The target is FAD assembly factor SdhE from Hyphomicrobiales.

Target sequence: MTTLDADAVRRRKISFRAWHRGTREMDLIMGRFADAELASLDAAALDSFEALMEQPDPDLYKWVSGEAPVPPDVDAAFLARIRDFHANSGALRG

Starting minibinder: GRREEVREALRELVRLYDAADRGDVDPYRPPIYRTQRRVLDLLPDSAVEAAIRLLEILADPEARRRMSPEEILRRIESFLRSVFGQ

Backbone model:
């Protein structure tokens, strides 16, 4: 086997970045979402996820938790998807 | 060329992690995340799994501390040789 197809490689890269944020909490927030949802994301959602990977963890945490408003240049719908995943999976509570 | 760009990015990433270990650079700062992405985007798809293995070692502070700076550089050069055929 020589390579994964380009789409699979893109998702593999996103998975690595999601799991290597630098704190256990953020690794779990981003990495568990990636493990569960990444294969089903369409191209626009992958674009949003990649853009989020550029943001600092304190900002991501506040946006996902709802502690701070999402700036207009950040995809609030995609962040809500991450928040809903954790609410539904019980990762945040319950 | 591309080999030198990847080498430069990997060496920058090591410097960023070393600074973060000393408290000089917050590991949450975007330069670390952007440099990780740059390494991966500069490489052919066939090299991505090997690159991720190297990046995981570099991201792990305990693994980095167990290696001398010389050993880290040798791992980078070995990786580049495996990808670019030097």
């Amino acid at each position: 086997m020589t390579t994964l197809d380009a789409d699979a490689v893109r998702r593999r890269k996103i998975s690595f970045r999601a799991w290597h944020r630098g704190t256990r909490e953020m690794d779990l927030i981003m990495g568990r979402f990636a493990d569960a949802e990444l294969a089903s994301l369409d191209a626009a959602a992958l674009d949003s996820f990649e853009a989020l990977m550029e943001q600092p963890d304190p900002d991501l945490y506040k946006w996902v938790s709802g502690e701070a408003p999402v700036p207009p240049d950040v995809d609030a719908a995609f962040l809500a998807r991450i928040r809903d995943f954790h609410a539904n999976s019980g990762a945040l509570r319950g | 060329g591309r080999r030198e760009e990847v080498r430069e990015a990997l060496r920058e990433l090591v410097r960023l992690y070393d600074a973060a270990d000393r408290g000089d650079v917050d590991p949450y700062r975007p330069p670390i995340y952007r440099t990780q992405r740059r390494v991966l985007d500069l490489l052919p798809d066939s090299a991505v799994e090997a690159a991720i293995r190297l990046l995981e070692i570099l991201a792990d502070p305990e693994a980095r501390r167990r290696m001398s700076p010389e050993e880290i550089l040798r791992r980078i050069e070995s990786f580049l040789r495996s990808v670019f055929g030097q």

All structures and changes in binding described here are computational predictions, not measurements.

## Two new tyrosines

What happens when the starting binder, our first baseline, changes Tyr33 to Ile, Gln36 to Tyr, Glu49 to Tyr and Leu55 to Ile? Predicted affinity decreases sharply. Tyr36 gains a hydrogen bond to the backbone of target His20, but Ile33 only grazes target Arg21, and Tyr49 gives up the salt bridge to target Arg12. The binder shifts, and its Arg34 loses a salt bridge to target Glu54. The baseline stands.

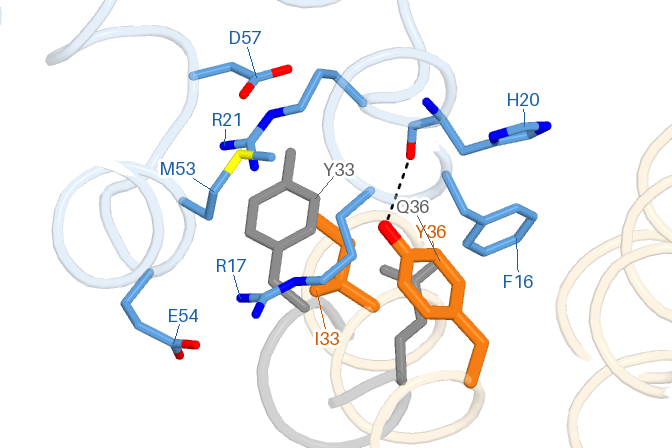
Tyr33 to Ile and Gln36 to Tyr, with old side chains gray, new ones orange, and target residues including Phe16, His20 and Arg21 blue. Throughout, dashed lines are the polar contacts of just the one model drawn; a bond that most other predictions lack is treated as absent in the text.

## Reversing a charge

How does the binder fare with Arg37 to Asp, Ile52 to Phe and Arg66 to Gly? Predicted affinity increases. On helix 2, Arg37 pairs with target Glu54 but sits close to the positive target Arg17, whereas Asp37 forms salt bridges with both Lys13 and Arg17 of the target. On helix 3, Phe52 keeps the packing against target Arg12 and Phe16 and adds Lys13. Position 66 makes no steady contact.

The pose also shifts, bringing binder Asp26 against target Pro56 and Asp57. Better charge matching and broader packing probably contribute, though neither is isolated. All three substitutions enter the baseline.

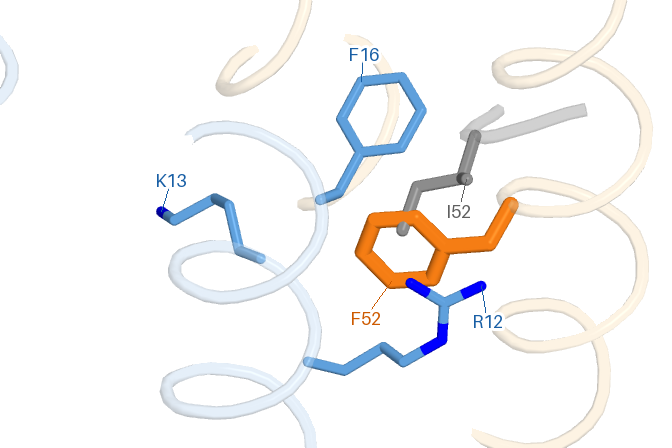
Ile52 to Phe beside target Arg12, Lys13 and Phe16.

## A longer acid

What about Asp37 to Glu with Ala59 to Asn? The predicted loss is large, and the binder has no reliable placement. In the baseline, Asp37 bridges target Lys13 and Arg17 while Ala59 rests on target His20. Glutamate preserves the charge, so extra length at 37 or extra bulk at 59 may be responsible.

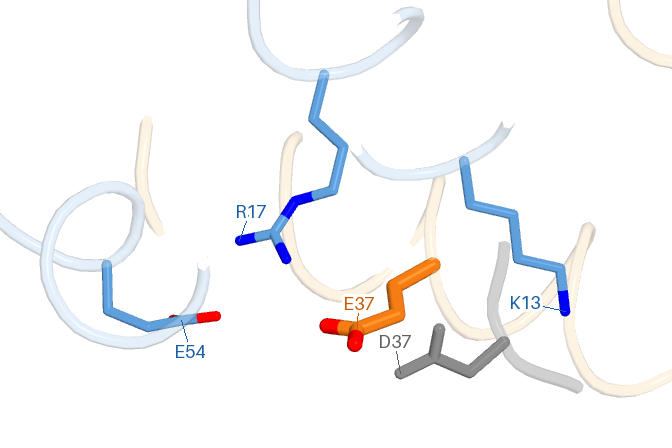
Asp37 to Glu near target Lys13, Arg17 and Glu54.

## Replacing two rings

Do Tyr17 to Leu and Phe52 to Glu help? No: predicted affinity falls steeply, with no convincing pose. Binder Tyr17, on helix 1, only brushes target Phe16, while Phe52 packs against target Arg12, Lys13 and Phe16. An acid might seem suited to those basic neighbors, but their long carbon chains may favor a nonpolar partner here.

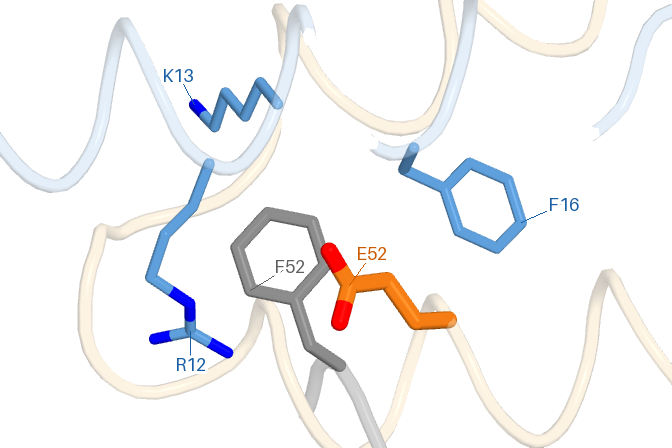
Phe52 to Glu beside target Arg12, Lys13 and Phe16.

## Hydrophobic residues on helix 2

What follows from Arg29 to Trp and Asp37 to Ile? A large predicted loss follows, and the binding mode becomes uncertain. Baseline Arg29 pairs with target Asp57 and hydrogen bonds to the backbone of target Arg21, while Asp37 pairs with target Lys13 and Arg17. Neither replacement can form salt bridges, which plausibly explains the loss.

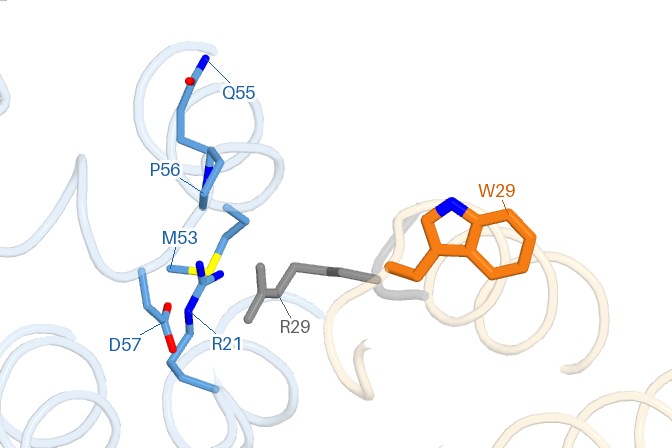
Arg29 to Trp, laid onto the baseline pose, near target Arg21, Pro56 and Asp57.

## Redistributing the aromatics

How do Tyr33 to Asp, Leu40 to Tyr, Phe52 to Trp and Ala59 to Asn work together? Predicted affinity drops heavily, leaving no dependable pose. Binder Tyr33 ordinarily lies against target Arg17, Met53 and Glu54 and hydrogen bonds to Arg21, a span aspartate is unlikely to cover. The other substitutions add bulk near target Lys13, Phe16 and His20, so crowding is also possible.

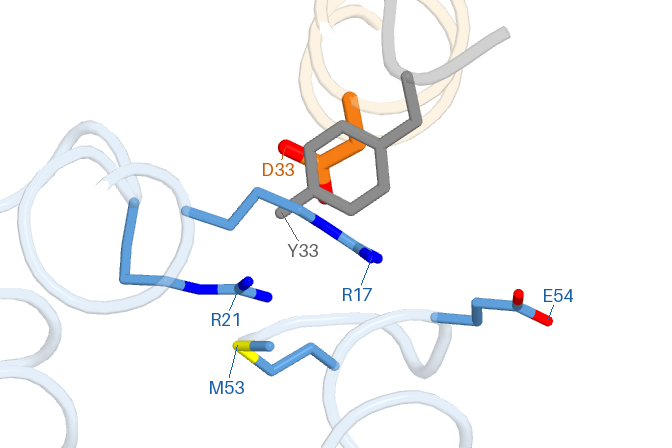
Tyr33 to Asp among target Arg17, Arg21, Met53 and Glu54.

## Moving an acid along helix 3

What if the binder takes Leu55 to Glu and Glu56 to Met? Predicted affinity decreases. Both positions still touch target Phe16, but Met56 lacks glutamate's hydrogen bond to target His20, and binder Ala59 also loses contact with that histidine. A new salt bridge from binder Glu49 to target Arg12 does not compensate. This patch may prefer a nonpolar residue at 55 and the acid at 56.

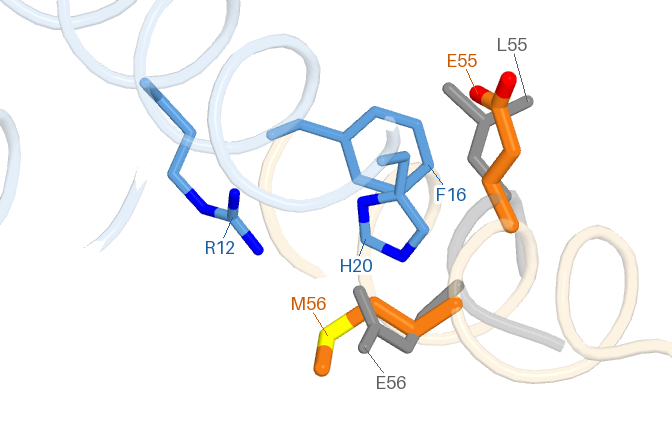
Leu55 to Glu and Glu56 to Met near target Arg12, Phe16 and His20.

## Three close relatives

What is the effect of Gln36 to Asn, Phe52 to Tyr and Glu56 to Asp? These modest changes bring a large predicted loss and no trustworthy pose. They shorten the side chains that hydrogen bond to target Arg17 and His20, and add a hydroxyl to the ring lying against target Phe16. Their individual effects cannot be separated.

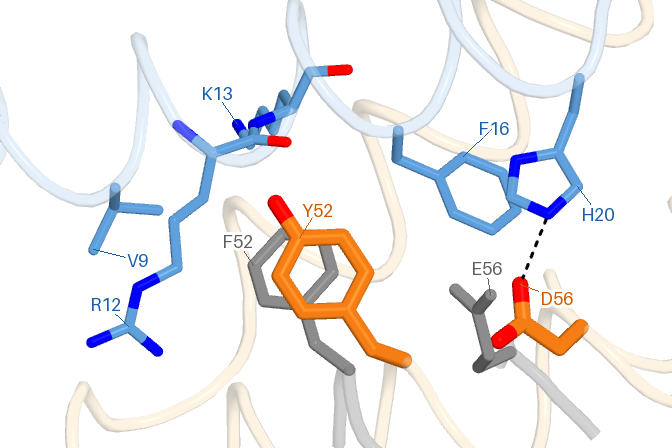
Phe52 to Tyr and Glu56 to Asp near target Arg12, Lys13, Phe16 and His20.

## A larger ring at 52

Where do Asp26 to Glu, Glu49 to Ile and Phe52 to Trp lead? Predicted affinity is essentially unchanged, and the baseline stays. Glu26 retains the contacts with target Pro56 and Asp57, Trp52 covers the same residues as phenylalanine, and Ile49 settles against target Thr2 and Leu4. Tryptophan can evidently fit, suggesting that the earlier Trp52 variant suffers from its other substitutions.

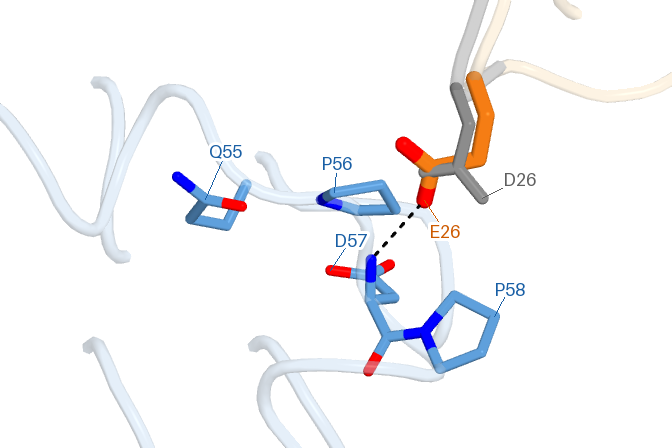
Asp26 to Glu beside target Pro56 and Asp57.

## Removing two glutamates

Does the binder benefit from Glu49 to Gly and Glu56 to Ile? It shows a predicted loss. Position 49 makes only glancing contact either way, while Ile56 stays against target Phe16 but cannot hydrogen bond to target His20. Removing negative charge near target Arg12 may hurt, and glycine may also loosen the helix.

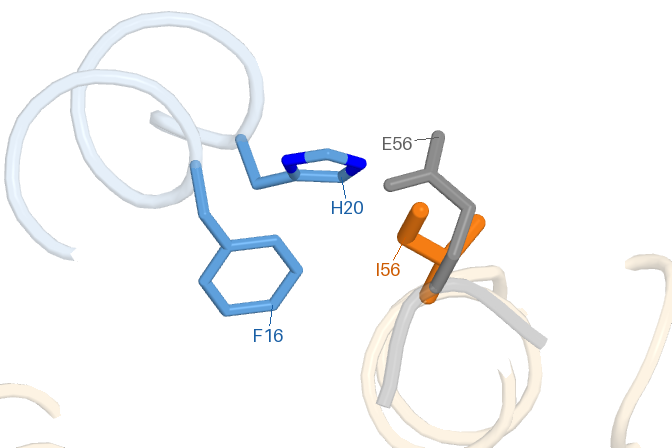
Glu56 to Ile beside target Phe16 and His20.

## Neutral polar side chains

What comes of Asp26 to Ser, Ser46 to Gln, Phe52 to Asn and Ala59 to Ser? Predicted affinity decreases greatly. Asn52 keeps target Phe16 and hydrogen bonds to His20, but no longer packs against Arg12 or Lys13. Ser26, Gln46 and Ser59 merely skim the target. The binder shifts and its Asp37 loses the salt bridge to target Lys13, so the new hydrogen bonds seem a poor trade.

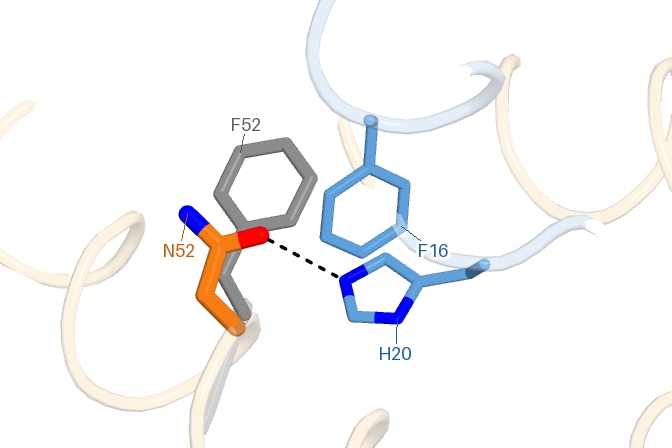
Phe52 to Asn near target Phe16 and His20, with the old binder laid onto the new pose.

## Two prolines

Do Pro27 to Leu and Pro31 to Glu matter? Yes, they bring a predicted gain, and both join the baseline. Neither position holds a contact with the target before or after, so direct contacts do not explain it, although binder Glu49 gains a salt bridge to target Arg12. Proline restricts the backbone, and replacing it may let helix 2 settle more favorably.

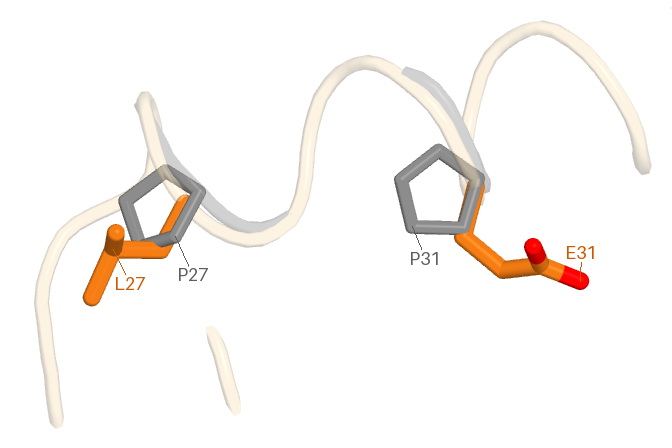
Pro27 to Leu and Pro31 to Glu, with no target residue close enough to draw.

## Neutralizing three acids

How about Asp26 to Ile, Glu49 to Gln, Leu55 to Tyr and Glu56 to Asn? The result is a large predicted loss. Positions 49 and 56 both lose salt bridges to target Arg12, and Ile26 loses the hydrogen bond to the backbone of target Asp57. Tyr55 still meets target Phe16 and Asn56 still bonds to target His20, suggesting that the histidine bond cannot stand in for the charges.

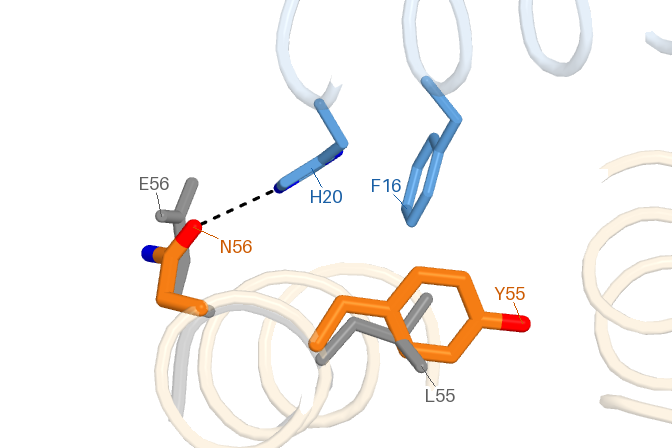
Glu56 to Asn and Leu55 to Tyr near target Phe16 and His20, with the old binder laid onto the new pose.

## A ring at 45

What do Asp26 to Glu, Asp45 to Phe, Arg53 to Lys and Glu56 to Asp do? Predicted affinity increases, and all four are carried forward. Where Asp45 hardly reaches the target, Phe45 packs against its Met1, Asp5, Ala8 and Val9. Glu26 preserves the existing contacts, and position 53 has no lasting ones. Asp56 keeps target Arg12 and Phe16 but drops the His20 hydrogen bond. The new packing at 45 is the likeliest contributor, though it is not tested alone.

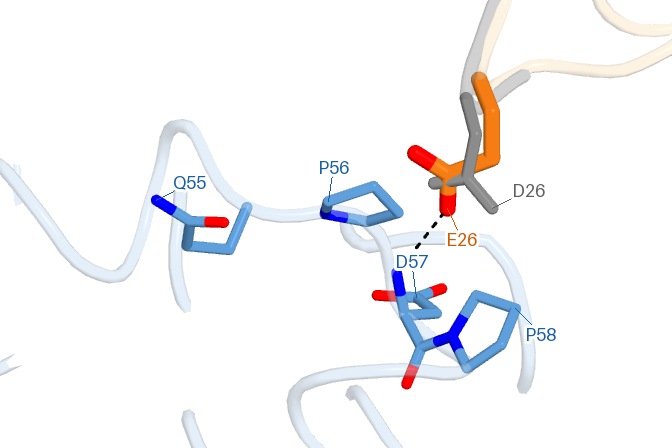
Asp26 to Glu alongside target Gln55, Pro56, Asp57 and Pro58.

## A ring at 26

What happens with Glu26 to Phe, Leu40 to Met and Phe45 to Ala? Predicted affinity falls sharply. Phe26 touches target Pro56 but loses the hydrogen bond to the Asp57 backbone. Met40 leaves target Lys13, and Ala45 retains only target Asp5. Contacts thin out at three separate sites, any of which could matter.

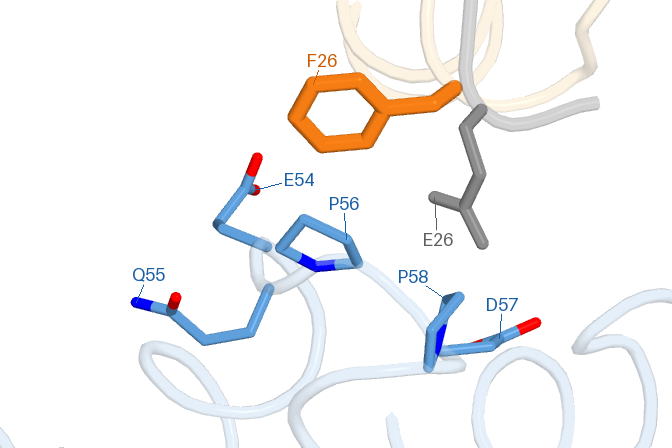
Glu26 to Phe near target Pro56, Asp57 and Pro58.

## Relocating a valine

How does the binder respond to Val25 to Glu and Phe52 to Val? The predicted loss is large, with no well-defined pose. Val25 only brushes target Arg21 and Gly22, whereas Phe52 lies across target Arg12, Lys13 and Phe16. Valine is probably too small to replace that ring, although the new charge at 25 may contribute.

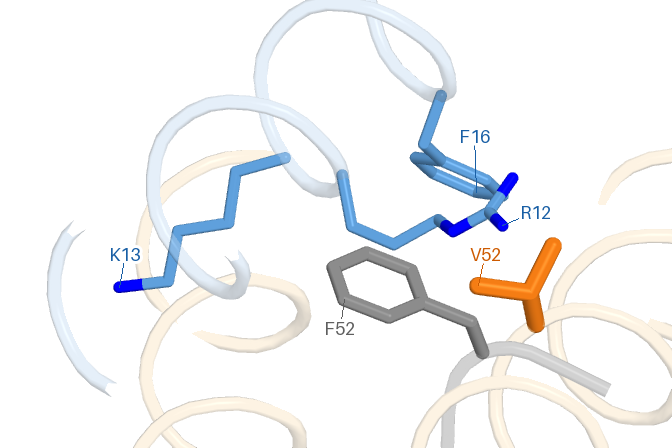
Phe52 to Val beside target Arg12, Lys13 and Phe16.

## A more positive binder

What results from Val25 to Leu, Glu26 to Ala, Glu49 to Val and Ala59 to Lys? Predicted affinity decreases steeply. Leu25 remains peripheral and Lys59 still touches target His20, but Ala26 loses target Pro56 and Asp57, and Val49 cannot pair with target Arg12. Binder Asp56 also trades target Arg12 and Phe16 for a hydrogen bond to His20. Losing both salt bridges to that arginine again looks costly.

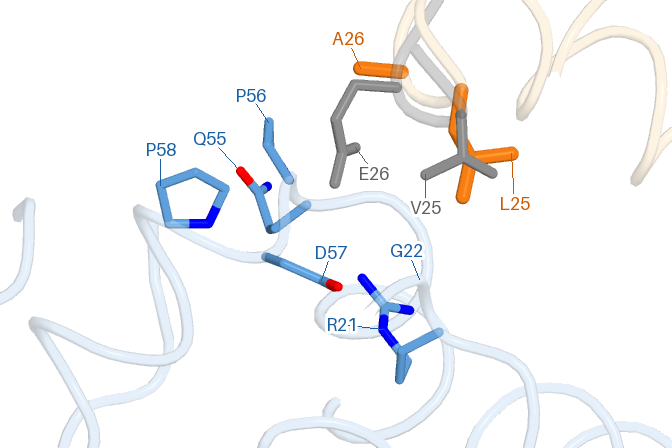
Glu26 to Ala and Val25 to Leu near target Arg21, Gly22, Pro56 and Asp57.

## What SdhE wants from a binder

The best design is the variant that introduces Glu26, Phe45, Lys53 and Asp56 on top of Leu27, Glu31, Asp37, Phe52 and Gly66. Its predicted affinity is far above the start's, and its interface is modelled with confidence.

Final sequence: GRREEVREALRELVRLYDAADRGDVELYRPEIYRTQDRVLDLLPFSAVEAAFKLLDILADPEARRGMSPEEILRRIESFLRSVFGQ

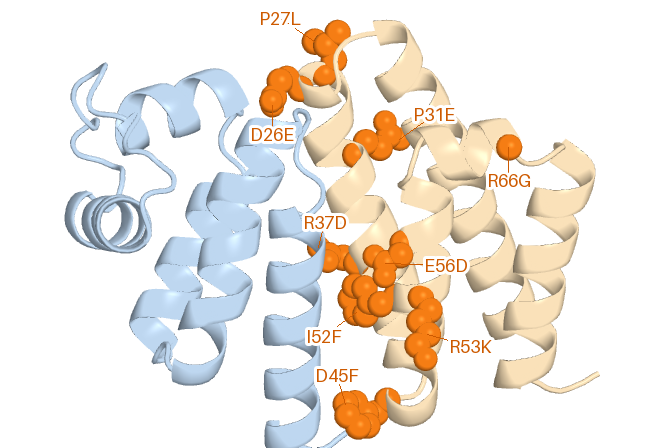
The final complex, with the target pale blue, the binder pale orange and side chains that differ from the start as orange spheres.

On binder helix 2, the predictions favor aspartate at 37 to pair with target Lys13 and Arg17, and either acid at 26 to hydrogen bond to the backbone of target Asp57, despite the nearby like charge. They also favor keeping Arg29 opposite target Asp57, Tyr33 across target Arg17, Met53 and Glu54, and Leu40 against target Lys13, while replacing the prolines at 27 and 31.

On helix 3, they favor phenylalanine at 45 against the target's N-terminal region, and phenylalanine or possibly tryptophan at 52 over target Arg12, Lys13 and Phe16. Acids at 49 and 56 complement target Arg12, with Leu55 against target Phe16 and a small Ala59 beside target His20.

Because every variant combines substitutions, these preferences are inferences. Taken together, the predictions argue against small or polar residues at 52, larger ones at 59, and neutral replacements for the acids at 26, 37 and 56.